# Reading a nanobody interface on the copper chaperone CopZ

C18 and C21 give this target its character: they are the cysteine pair with which CopZ, a bacterial copper chaperone, holds its metal. C21 begins a helix that runs on through H24, H27, A28 and Q31. Beside it lies a second surface, made of the helix residues D63, A64, N66, A67 and T68 and the loop residues G69, Y70 and E71.

The binder is a nanobody, a single antibody domain that touches its target mainly through three loops, CDR1 to CDR3. Residues are numbered sequentially along each chain as shown. Structures and outcomes alike come from a structure prediction model's view of the interface; nothing here is measured in a lab.

Target, CopZ: MEENQMEKVELHVEGMACGECEAHVNHAVRQLPGIKKVKSSRRKKQTVVEYDPAQVTVGQIRDAVNATGYEVK

Starting binder: QVQLQESGGGLVQAGGSLRLSCAASGRTSSIFSMGWFRQAPGTEREFVAAINLFIDRAYYADSVKGRFTISIDKAKNTVYLQMNSLKPEDTAVYYCAAYMLDSSGVPRFYWGQGTQVTVSS

Structure prediction before any mutation:
């Protein structure tokens, strides 16, 4: 009842061609409130985010990634 | 210091077209991407379109694909949004956004003040 549960979302992300691209995505997501972890993989075309749903929505996470120039499918 | 100046908004009938412009000025080195977001009253701001300046790739929200086109004049640091086949649901304040390094070398988002687009039926 008193536990705060972090949620996890996996986003399909295109256009990450190098390690610097992964860092651009990670850094943008980390600027949002309530982000616990973010990991982007260009090989898997994936960004995995652990977040507090009371502070941020999946929609805001998707928008942050799209704003970096790397498309969320 | 970066300033984003939007222009081109206005009132148009459904089925019509508008072209938005956003000029970036000031310290504009290392812009990673530029794009457009919109917000209608009572809704969250939503992504519309963006262009990745490293790989020159444009992409769009599903709701605008086939109707809107983003383009850039890199010499002027100006991004454009051509909006065709406009619908009343496209009515919103359109915000220009840029993702780029600040003076300390940290990537940050920068936002324009917005331009109103109103599509009447």
């Amino acid at each position: 009842m008193e536990e705060n549960q972090m949620e996890k979302v996996e986003l399909h992300v295109e256009g990450m061609a190098c390690g610097e691209c992964e860092a651009h995505v990670n850094h943008a997501v980390r600027q949002l409130p309530g982000i616990k972890k973010v990991k982007s993989s260009r090989r898997k075309k994936q960004t995995v985010v652990e977040y507090d749903p009371a502070q941020v929505t999946v929609g805001q996470i998707r928008d942050a990634v799209n704003a970096t120039g790397y498309e969320v499918k | 210091q970066v300033q984003l100046q939007e222009s081109g908004g206005g009132l148009v009938q459904a089925g019509g077209s508008l072209r938005l412009s956003c000029a970036a000025s000031g310290r504009t080195s290392s812009i990673f991407s530029m794009g457009w977001f919109r917000q209608a009253p009572g809704t969250e701001r939503e992504f519309v379109a963006a262009i990745n300046l490293f790989i020159d790739r444009a992409y769009y929200a599903d709701s605008v694909k086939g109707r809107f086109t983003i383009s850039i004049d890199k010499a002027k640091n100006t991004v454009y949004l051509q909006m065709n086949s406009l619908k009343p649901e496209d009515t919103a304040v359109y915000y220009c956004a840029a993702y780029m390094l600040d003076s300390s070398g940290v990537p940050r988002f920068y936002w324009g003040q917005g331009t109103q687009v109103t599509v009447s039926s």

In the starting model, binder F32 (CDR1), F54 (CDR2) and Y99 (CDR3) all pack against target H24. Binder Y59 (CDR2) covers N66, G69, Y70 and E71, while F109 (CDR3) rests on A28, A64 and A67. Each candidate below changes the best design so far, and is compared with it.

## 1. N52→F

Q: What does the mutation N52→F, in CDR2, do to binding?

A: It is predicted to weaken binding greatly, so the starting design stays the best so far. N52 packs on target G69 and its side chain hydrogen-bonds to that residue's backbone. With F52 the model settles on no trustworthy placement. A likely reason is that phenylalanine has no polar group to replace asparagine's amide.

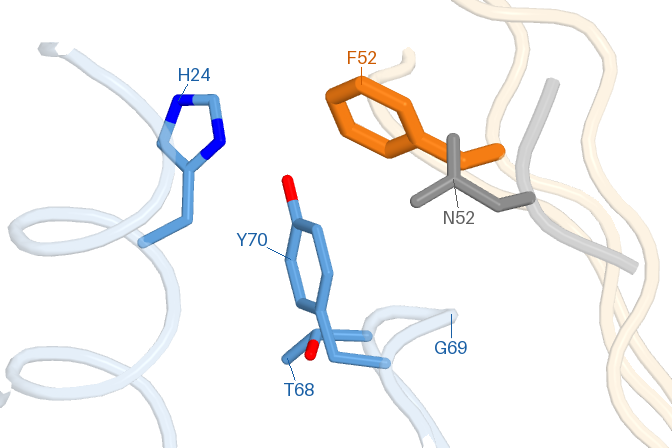
Close-up of N52→F, with the old side chain in gray, the new one in orange and target residues H24, T68, G69 and Y70 in blue. Dashes in these pictures mark polar contacts in a single prediction; only those that persist from model to model count as bonds in the text.

## 2. S33→R

Q: Honestly, is S33→R, in CDR1, bad news for binding?

A: Yes, predicted binding suffers badly, and the best design so far is unchanged. S33 is a small residue whose side chain hydrogen-bonds to the backbone of target A67. The arginine version yields no dependable pose, so its new contacts can't be read. Arginine's much greater size, along with its charge, may be too much for a place that serine fills.

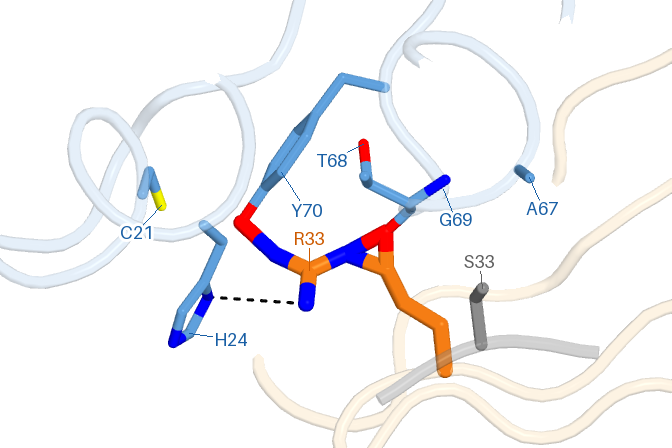
Close-up of S33→R, with target residues C21, H24, A67, T68, G69 and Y70.

## 3. Y59→F/Y99→F

Q: True or false: Y59→F/Y99→F, one mutation in CDR2 and one in CDR3, would boost the binder's affinity for the target.

A: False; predicted affinity stays about level, and the pair is not carried forward. Y59 loses its side-chain hydrogen bonds to the backbone of N66, G69 and Y70, and Y99 loses those to H24 and A28. Both phenylalanines keep the packing of the tyrosines they replace, and binder N52 gains a hydrogen bond to the backbone of T68. The rings appear to matter more here than the hydroxyls.

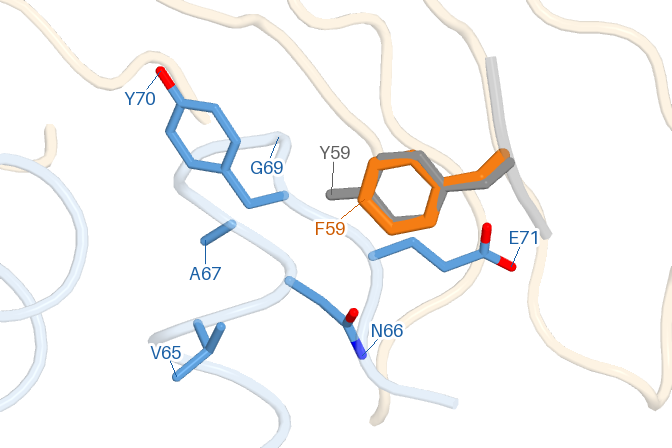
Close-up of Y59→F, with target residues V65, N66, A67, G69, Y70 and E71.

## 4. S33→N/R57→L

Q: Does S33→N/R57→L, in CDR1 and CDR2, render the binder less effective at binding the target?

A: Yes, much less effective by prediction, so the starting design remains the one to beat. S33 hydrogen-bonds to the backbone of A67, and R57 forms a salt bridge with target E71. Leucine carries no charge to keep that bridge, and asparagine is bulkier than serine. Either change could contribute, but the two are made together and the model offers no reliable pose to separate them.

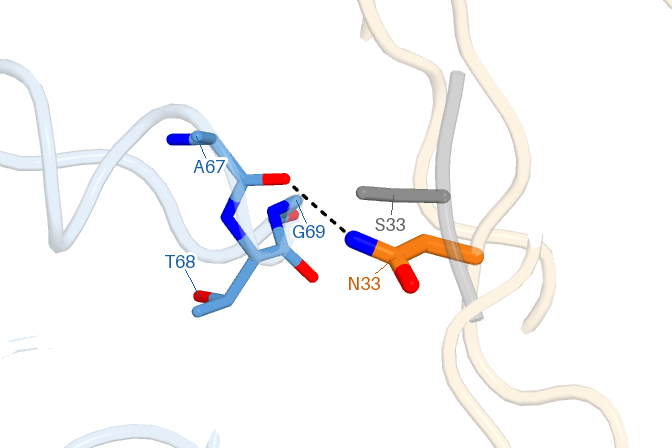
Close-up of S33→N, with target residues A67, T68 and G69.

## 5. F32→P/V106→M

Q: Can F32→P/V106→M, in CDR1 and CDR3, be regarded as beneficial for engagement of the target?

A: No, it is predicted to be strongly detrimental, and the best design so far stands. F32 packs its aromatic ring on target H24, whereas V106 makes only marginal contact with H27. Proline has no ring to offer the histidine, which is a plausible source of trouble. Still, the methionine changes at the same time, and the pose is too uncertain to apportion blame.

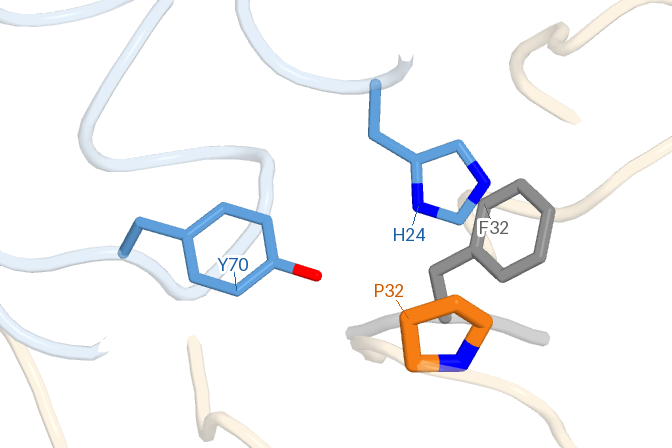
Close-up of F32→P, with target residues H24 and Y70.

## 6. Y99→D/R108→I

Q: Sort Y99→D/R108→I, both in CDR3, into one of three bins: stronger binder, weaker binder, or no change.

A: Weaker binder, and by a wide predicted margin; neither mutation is kept. Y99 packs on H24, A28 and T68 and hydrogen-bonds to the backbone of the first two. R108 only grazes Q31. Aspartate swaps a large aromatic surface for a small charged group, probably a poor trade, though the joint test can't clear isoleucine. No confident placement emerges.

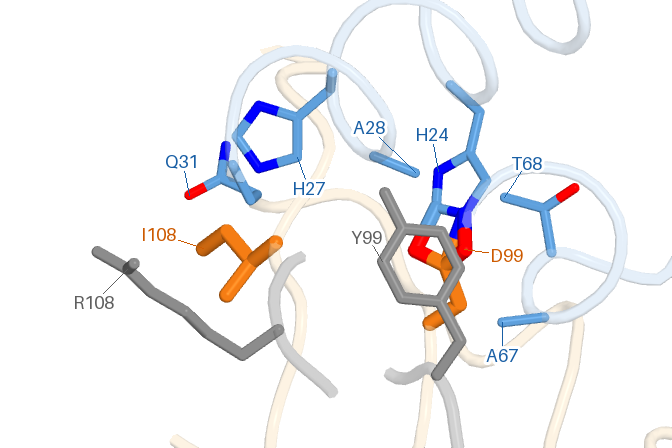
Close-up of Y99→D/R108→I, with target residues H24, H27, A28, Q31, A67 and T68.

## 7. Y59→D/Y99→S

Q: What does Y59→D/Y99→S, in CDR2 and CDR3, do to binding?

A: It is predicted to weaken binding greatly, leaving the starting design in front. These are the two tyrosines of candidate 3, but here both rings disappear instead of only their hydroxyls. Y59 spans N66 to E71, and Y99 covers H24, A28 and T68. Losing that much packing surface probably hurts. Which loss costs more is unknown, since the model finds no convincing pose.

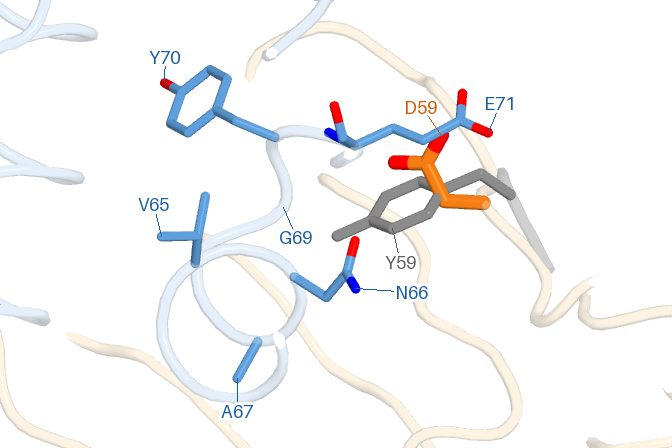
Close-up of Y59→D, the variant laid onto the earlier design's pose, with target residues V65, N66, A67, G69, Y70 and E71.

## 8. Y99→F/F109→P

Q: Is Y99→F/F109→P, a double mutation in CDR3, bad news for binding?

A: Yes, predicted binding suffers, and the best design so far is again unchanged. Y99 packs on H24, A28 and T68, while F109 packs on A28, A64 and A67. Candidate 3 holds steady with Y99→F in it, which casts suspicion on proline, a smaller side chain than phenylalanine at a hydrophobic contact. That remains an inference: F109→P is not tested alone, and the pose is unclear.

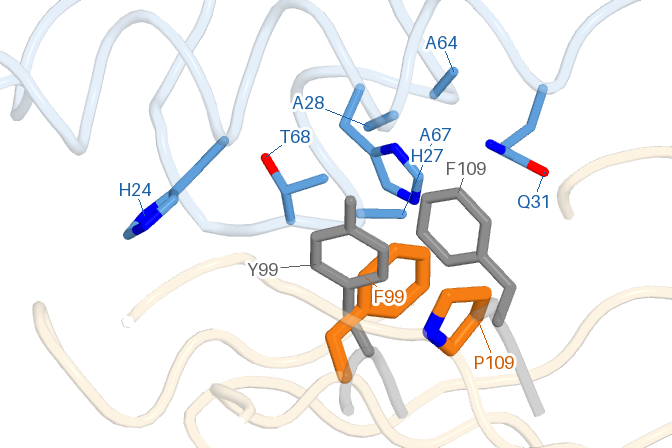
Close-up of Y99→F/F109→P, with target residues H24, H27, A28, Q31, A64, A67 and T68.

## 9. N52→S/R108→G

Q: True or false: N52→S/R108→G, in CDR2 and CDR3, would boost the binder's affinity for the target.

A: False; predicted affinity drops sharply, and the starting design is retained. N52 packs on G69 and hydrogen-bonds to its backbone, while R108 makes slight contact with Q31. Serine is polar but shorter than asparagine and lacks its amide, so it may not take over the same role. Glycine removes the arginine side chain altogether. With no firm pose, the two effects can't be told apart.

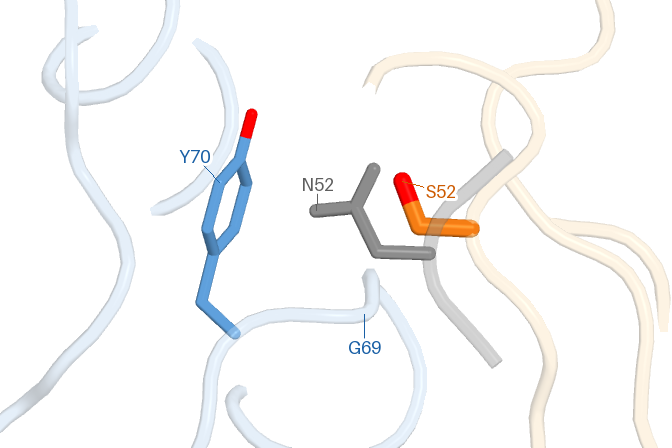
Close-up of N52→S, with target residues G69 and Y70.

## 10. Y59→L

Q: Does Y59→L, in CDR2, render the binder less effective at binding the target?

A: No, more effective by prediction, and L59 becomes part of the new best design so far. Leucine keeps the packing on G69, Y70 and E71 but gives up N66 and tyrosine's hydrogen bonds. Nearby, S33 now packs on T68, and N52 hydrogen-bonds to the backbone of T68 instead of G69. R57 loses its salt bridge with E71. A greasy side chain evidently suits position 59, but the contact list, with several losses, doesn't fully explain the gain.

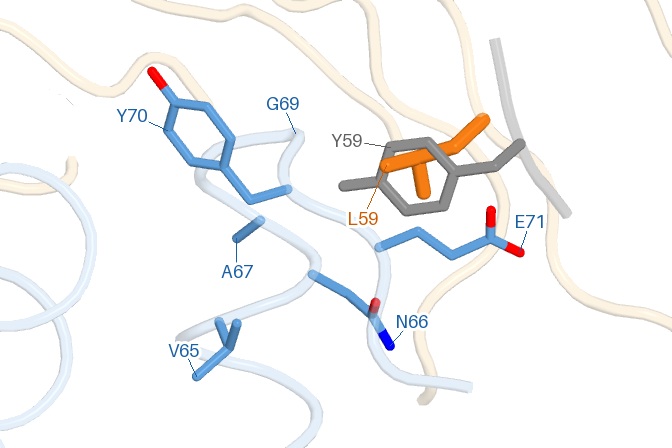
Close-up of Y59→L, with target residues V65, N66, A67, G69, Y70 and E71.

## 11. S33→T/F109→I

Q: Can S33→T/F109→I, in CDR1 and CDR3, be regarded as beneficial for engagement of the target?

A: No, it is predicted to be detrimental, so the L59 design stays in place. There, S33 packs on T68 and hydrogen-bonds to the backbone of A67 and T68, while F109 packs on A28 and A67. Threonine keeps a hydroxyl but adds bulk; isoleucine stays hydrophobic but loses the ring. The model commits to no pose, and this pair alone can't show which mutation matters.

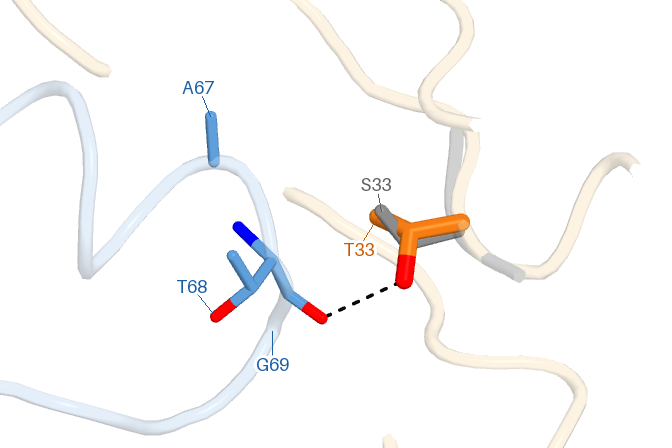
Close-up of S33→T, with target residues A67, T68 and G69.

## 12. F109→I

Q: Sort F109→I, in CDR3, now made alone, into one of three bins: stronger binder, weaker binder, or no change.

A: Weaker binder, by prediction, and F109 stays. This isolates half of candidate 11: isoleucine is harmful in the L59 design even with S33 intact. F109 packs on A28 and A67, and no reliable contacts can be read for its replacement. The lost aromatic surface may be the cost in this setting, where L59 is not aromatic either.

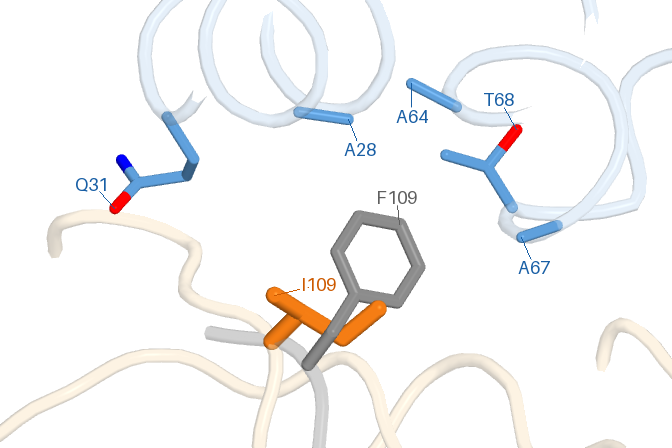
Close-up of F109→I, with target residues A28, Q31, A64, A67 and T68.

## 13. F32→S

Q: What does F32→S, in CDR1, do to binding?

A: It is predicted to weaken binding, and the L59 design remains the best so far. F32 packs on H24; S32 keeps no steady contact with the target. P107 picks up packing on H24, but contacts in CDR2 fall away: N52 from Y70, F54 from E20 and I55 from G15. Small, polar serine can't supply the ring's surface, which fits the poor showing of F32→P in its pair.

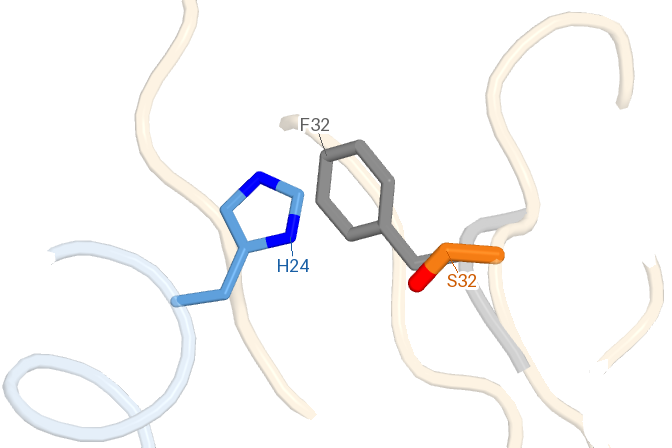
Close-up of F32→S, with target residue H24.

## 14. L59→F/F109→I

Q: Is L59→F/F109→I, in CDR2 and CDR3, bad news for binding?

A: No, good news: predicted binding rises greatly, and both mutations are carried forward. F59 packs on G69, Y70 and E71, just as L59 does. I109 packs on A28, A64 and A67, adding A64 to its predecessor's contacts. F37 also gains N66, and N52 returns from the backbone of T68 to that of G69, while Y99 loses its hydrogen bond to A28. Since F109→I alone is harmful beside L59, its value seems to depend on its partner. The contacts change too little to explain so large a gain.

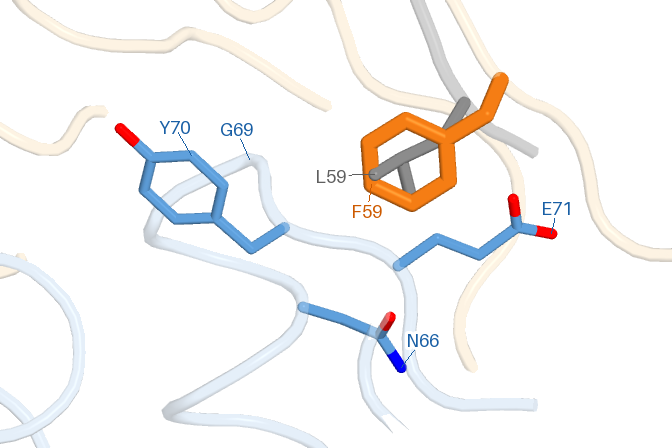
Close-up of L59→F, with target residues N66, G69, Y70 and E71.

## 15. N52→D

Q: True or false: N52→D, in CDR2, would boost the binder's affinity for the target.

A: False; predicted affinity falls steeply, and N52 is kept. In the best design so far, N52 packs on G69 and Y70 and hydrogen-bonds to the backbone of G69. Aspartate is almost the same size, so bulk is an unlikely culprit. It replaces the neutral amide with a negative charge, which probably disturbs that polar contact. The model gives no confident pose to confirm this.

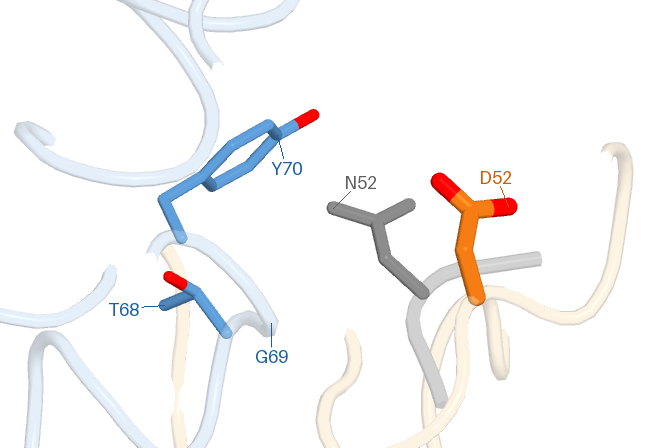
Close-up of N52→D, the variant laid onto the earlier design's pose, with target residues T68, G69 and Y70.

## 16. S33→Q/I55→L

Q: Does S33→Q/I55→L, in CDR1 and CDR2, render the binder less effective at binding the target?

A: Yes, far less effective by prediction, and the best design so far holds its place. S33 packs on T68, and I55 packs on G15 and Y70. Leucine is a close hydrophobic relative of isoleucine, whereas glutamine is much larger than serine. Size at position 33 is therefore the likelier problem, but the pair is never split and its pose is unsettled.

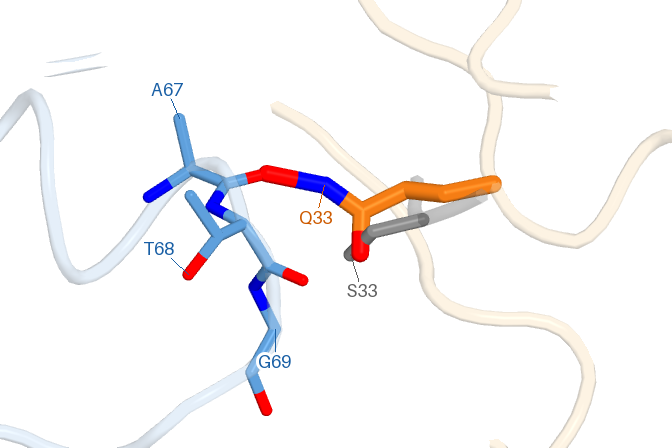
Close-up of S33→Q, with target residues A67, T68 and G69.

## 17. A50→T/P107→Y

Q: Can A50→T/P107→Y, in CDR2 and CDR3, be regarded as beneficial for engagement of the target?

A: Yes, it is predicted to be beneficial, and the pair enters the new best design so far. A50 only skims N66, while T50 packs on G69. P107 offers a backbone hydrogen bond to Q31; Y107 keeps it, adds one to H27 and packs on H24. F32 also gains Y70, though F54 leaves H24 and F59 leaves Y70. Extra aromatic surface beside H24 is a plausible help, but neither mutation can claim the gain alone.

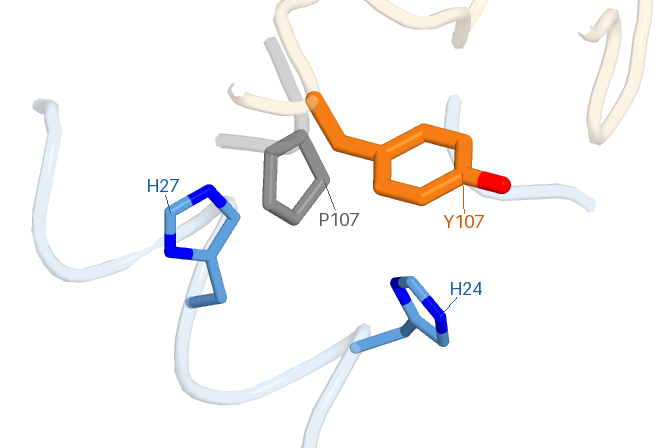
Close-up of P107→Y, with target residues H24 and H27.

## 18. R57→Y/V106→P

Q: Sort R57→Y/V106→P, in CDR2 and CDR3, into one of three bins: stronger binder, weaker binder, or no change.

A: Weaker binder, by prediction, so neither mutation is kept. The new residues do make contacts: Y57 hydrogen-bonds to E71, and P106 packs on H27, where R57 and V106 have only marginal ones. Elsewhere, S33 loses its hydrogen bond to the backbone of A67, F47 leaves E71 and T50 leaves G69. Those losses may outweigh the gains, but the contacts don't settle the matter.

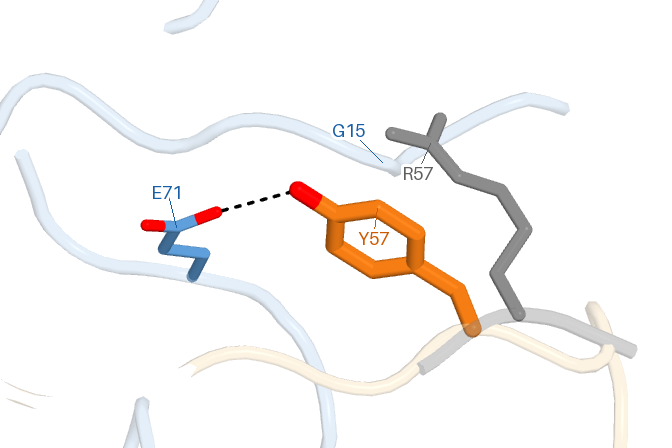
Close-up of R57→Y, with target residues G15 and E71.

## The overall best

The best design overall is candidate 17, predicted to bind far better than the start. It carries A50→T, Y59→F, P107→Y and F109→I.

Final binder: QVQLQESGGGLVQAGGSLRLSCAASGRTSSIFSMGWFRQAPGTEREFVATINLFIDRAFYADSVKGRFTISIDKAKNTVYLQMNSLKPEDTAVYYCAAYMLDSSGVYRIYWGQGTQVTVSS

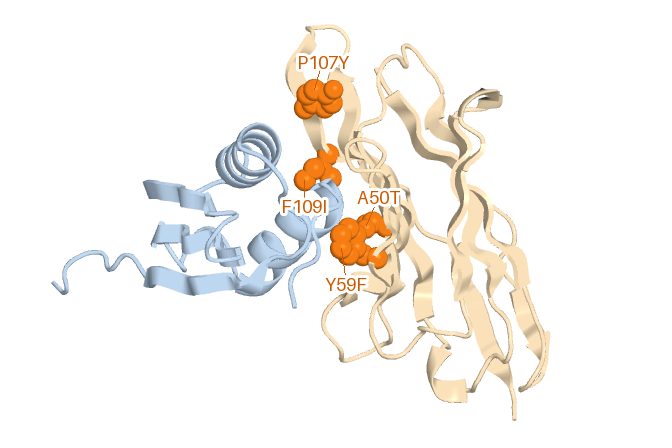
The whole final complex, with the target in pale blue, the binder in pale orange and the side chains that differ from the start as orange spheres.

## What this target wants from a binder

The predictions favor an aromatic cluster around target H24. F32 should keep its ring: serine alone weakens the design, and proline fails in its pair. Position 99 also seems to need an aromatic. Phenylalanine is tolerated there in one pair, while aspartate and serine fail in theirs. Y107 adds a further ring near H24, though its benefit is shared with T50.

Beside G69, the predictions favor leaving N52 alone. Phenylalanine and aspartate each fail badly by themselves, and serine fails in a pair. Position 33 favors small, polar serine next to A67 and T68. Arginine alone is very harmful, and the pairs containing asparagine or glutamine fare just as poorly.

Position 59 favors a hydrophobic side chain over G69 and E71. Leucine improves on tyrosine, and phenylalanine serves in the final design, while aspartate appears only in a failed pair. Position 109 needs a hydrophobic residue against A64 and A67, but the choice depends on context: isoleucine hurts beside L59 and succeeds when F59 arrives with it.

What to avoid, then, is charge or bulk in the tight polar spots and the loss of rings around H24. A salt bridge from R57 to E71 looks dispensable, since Y59→L improves the prediction while losing it. One untested opening remains: binder K65 sits near target K73, two like charges that a neutral or acidic residue at position 65 might relieve.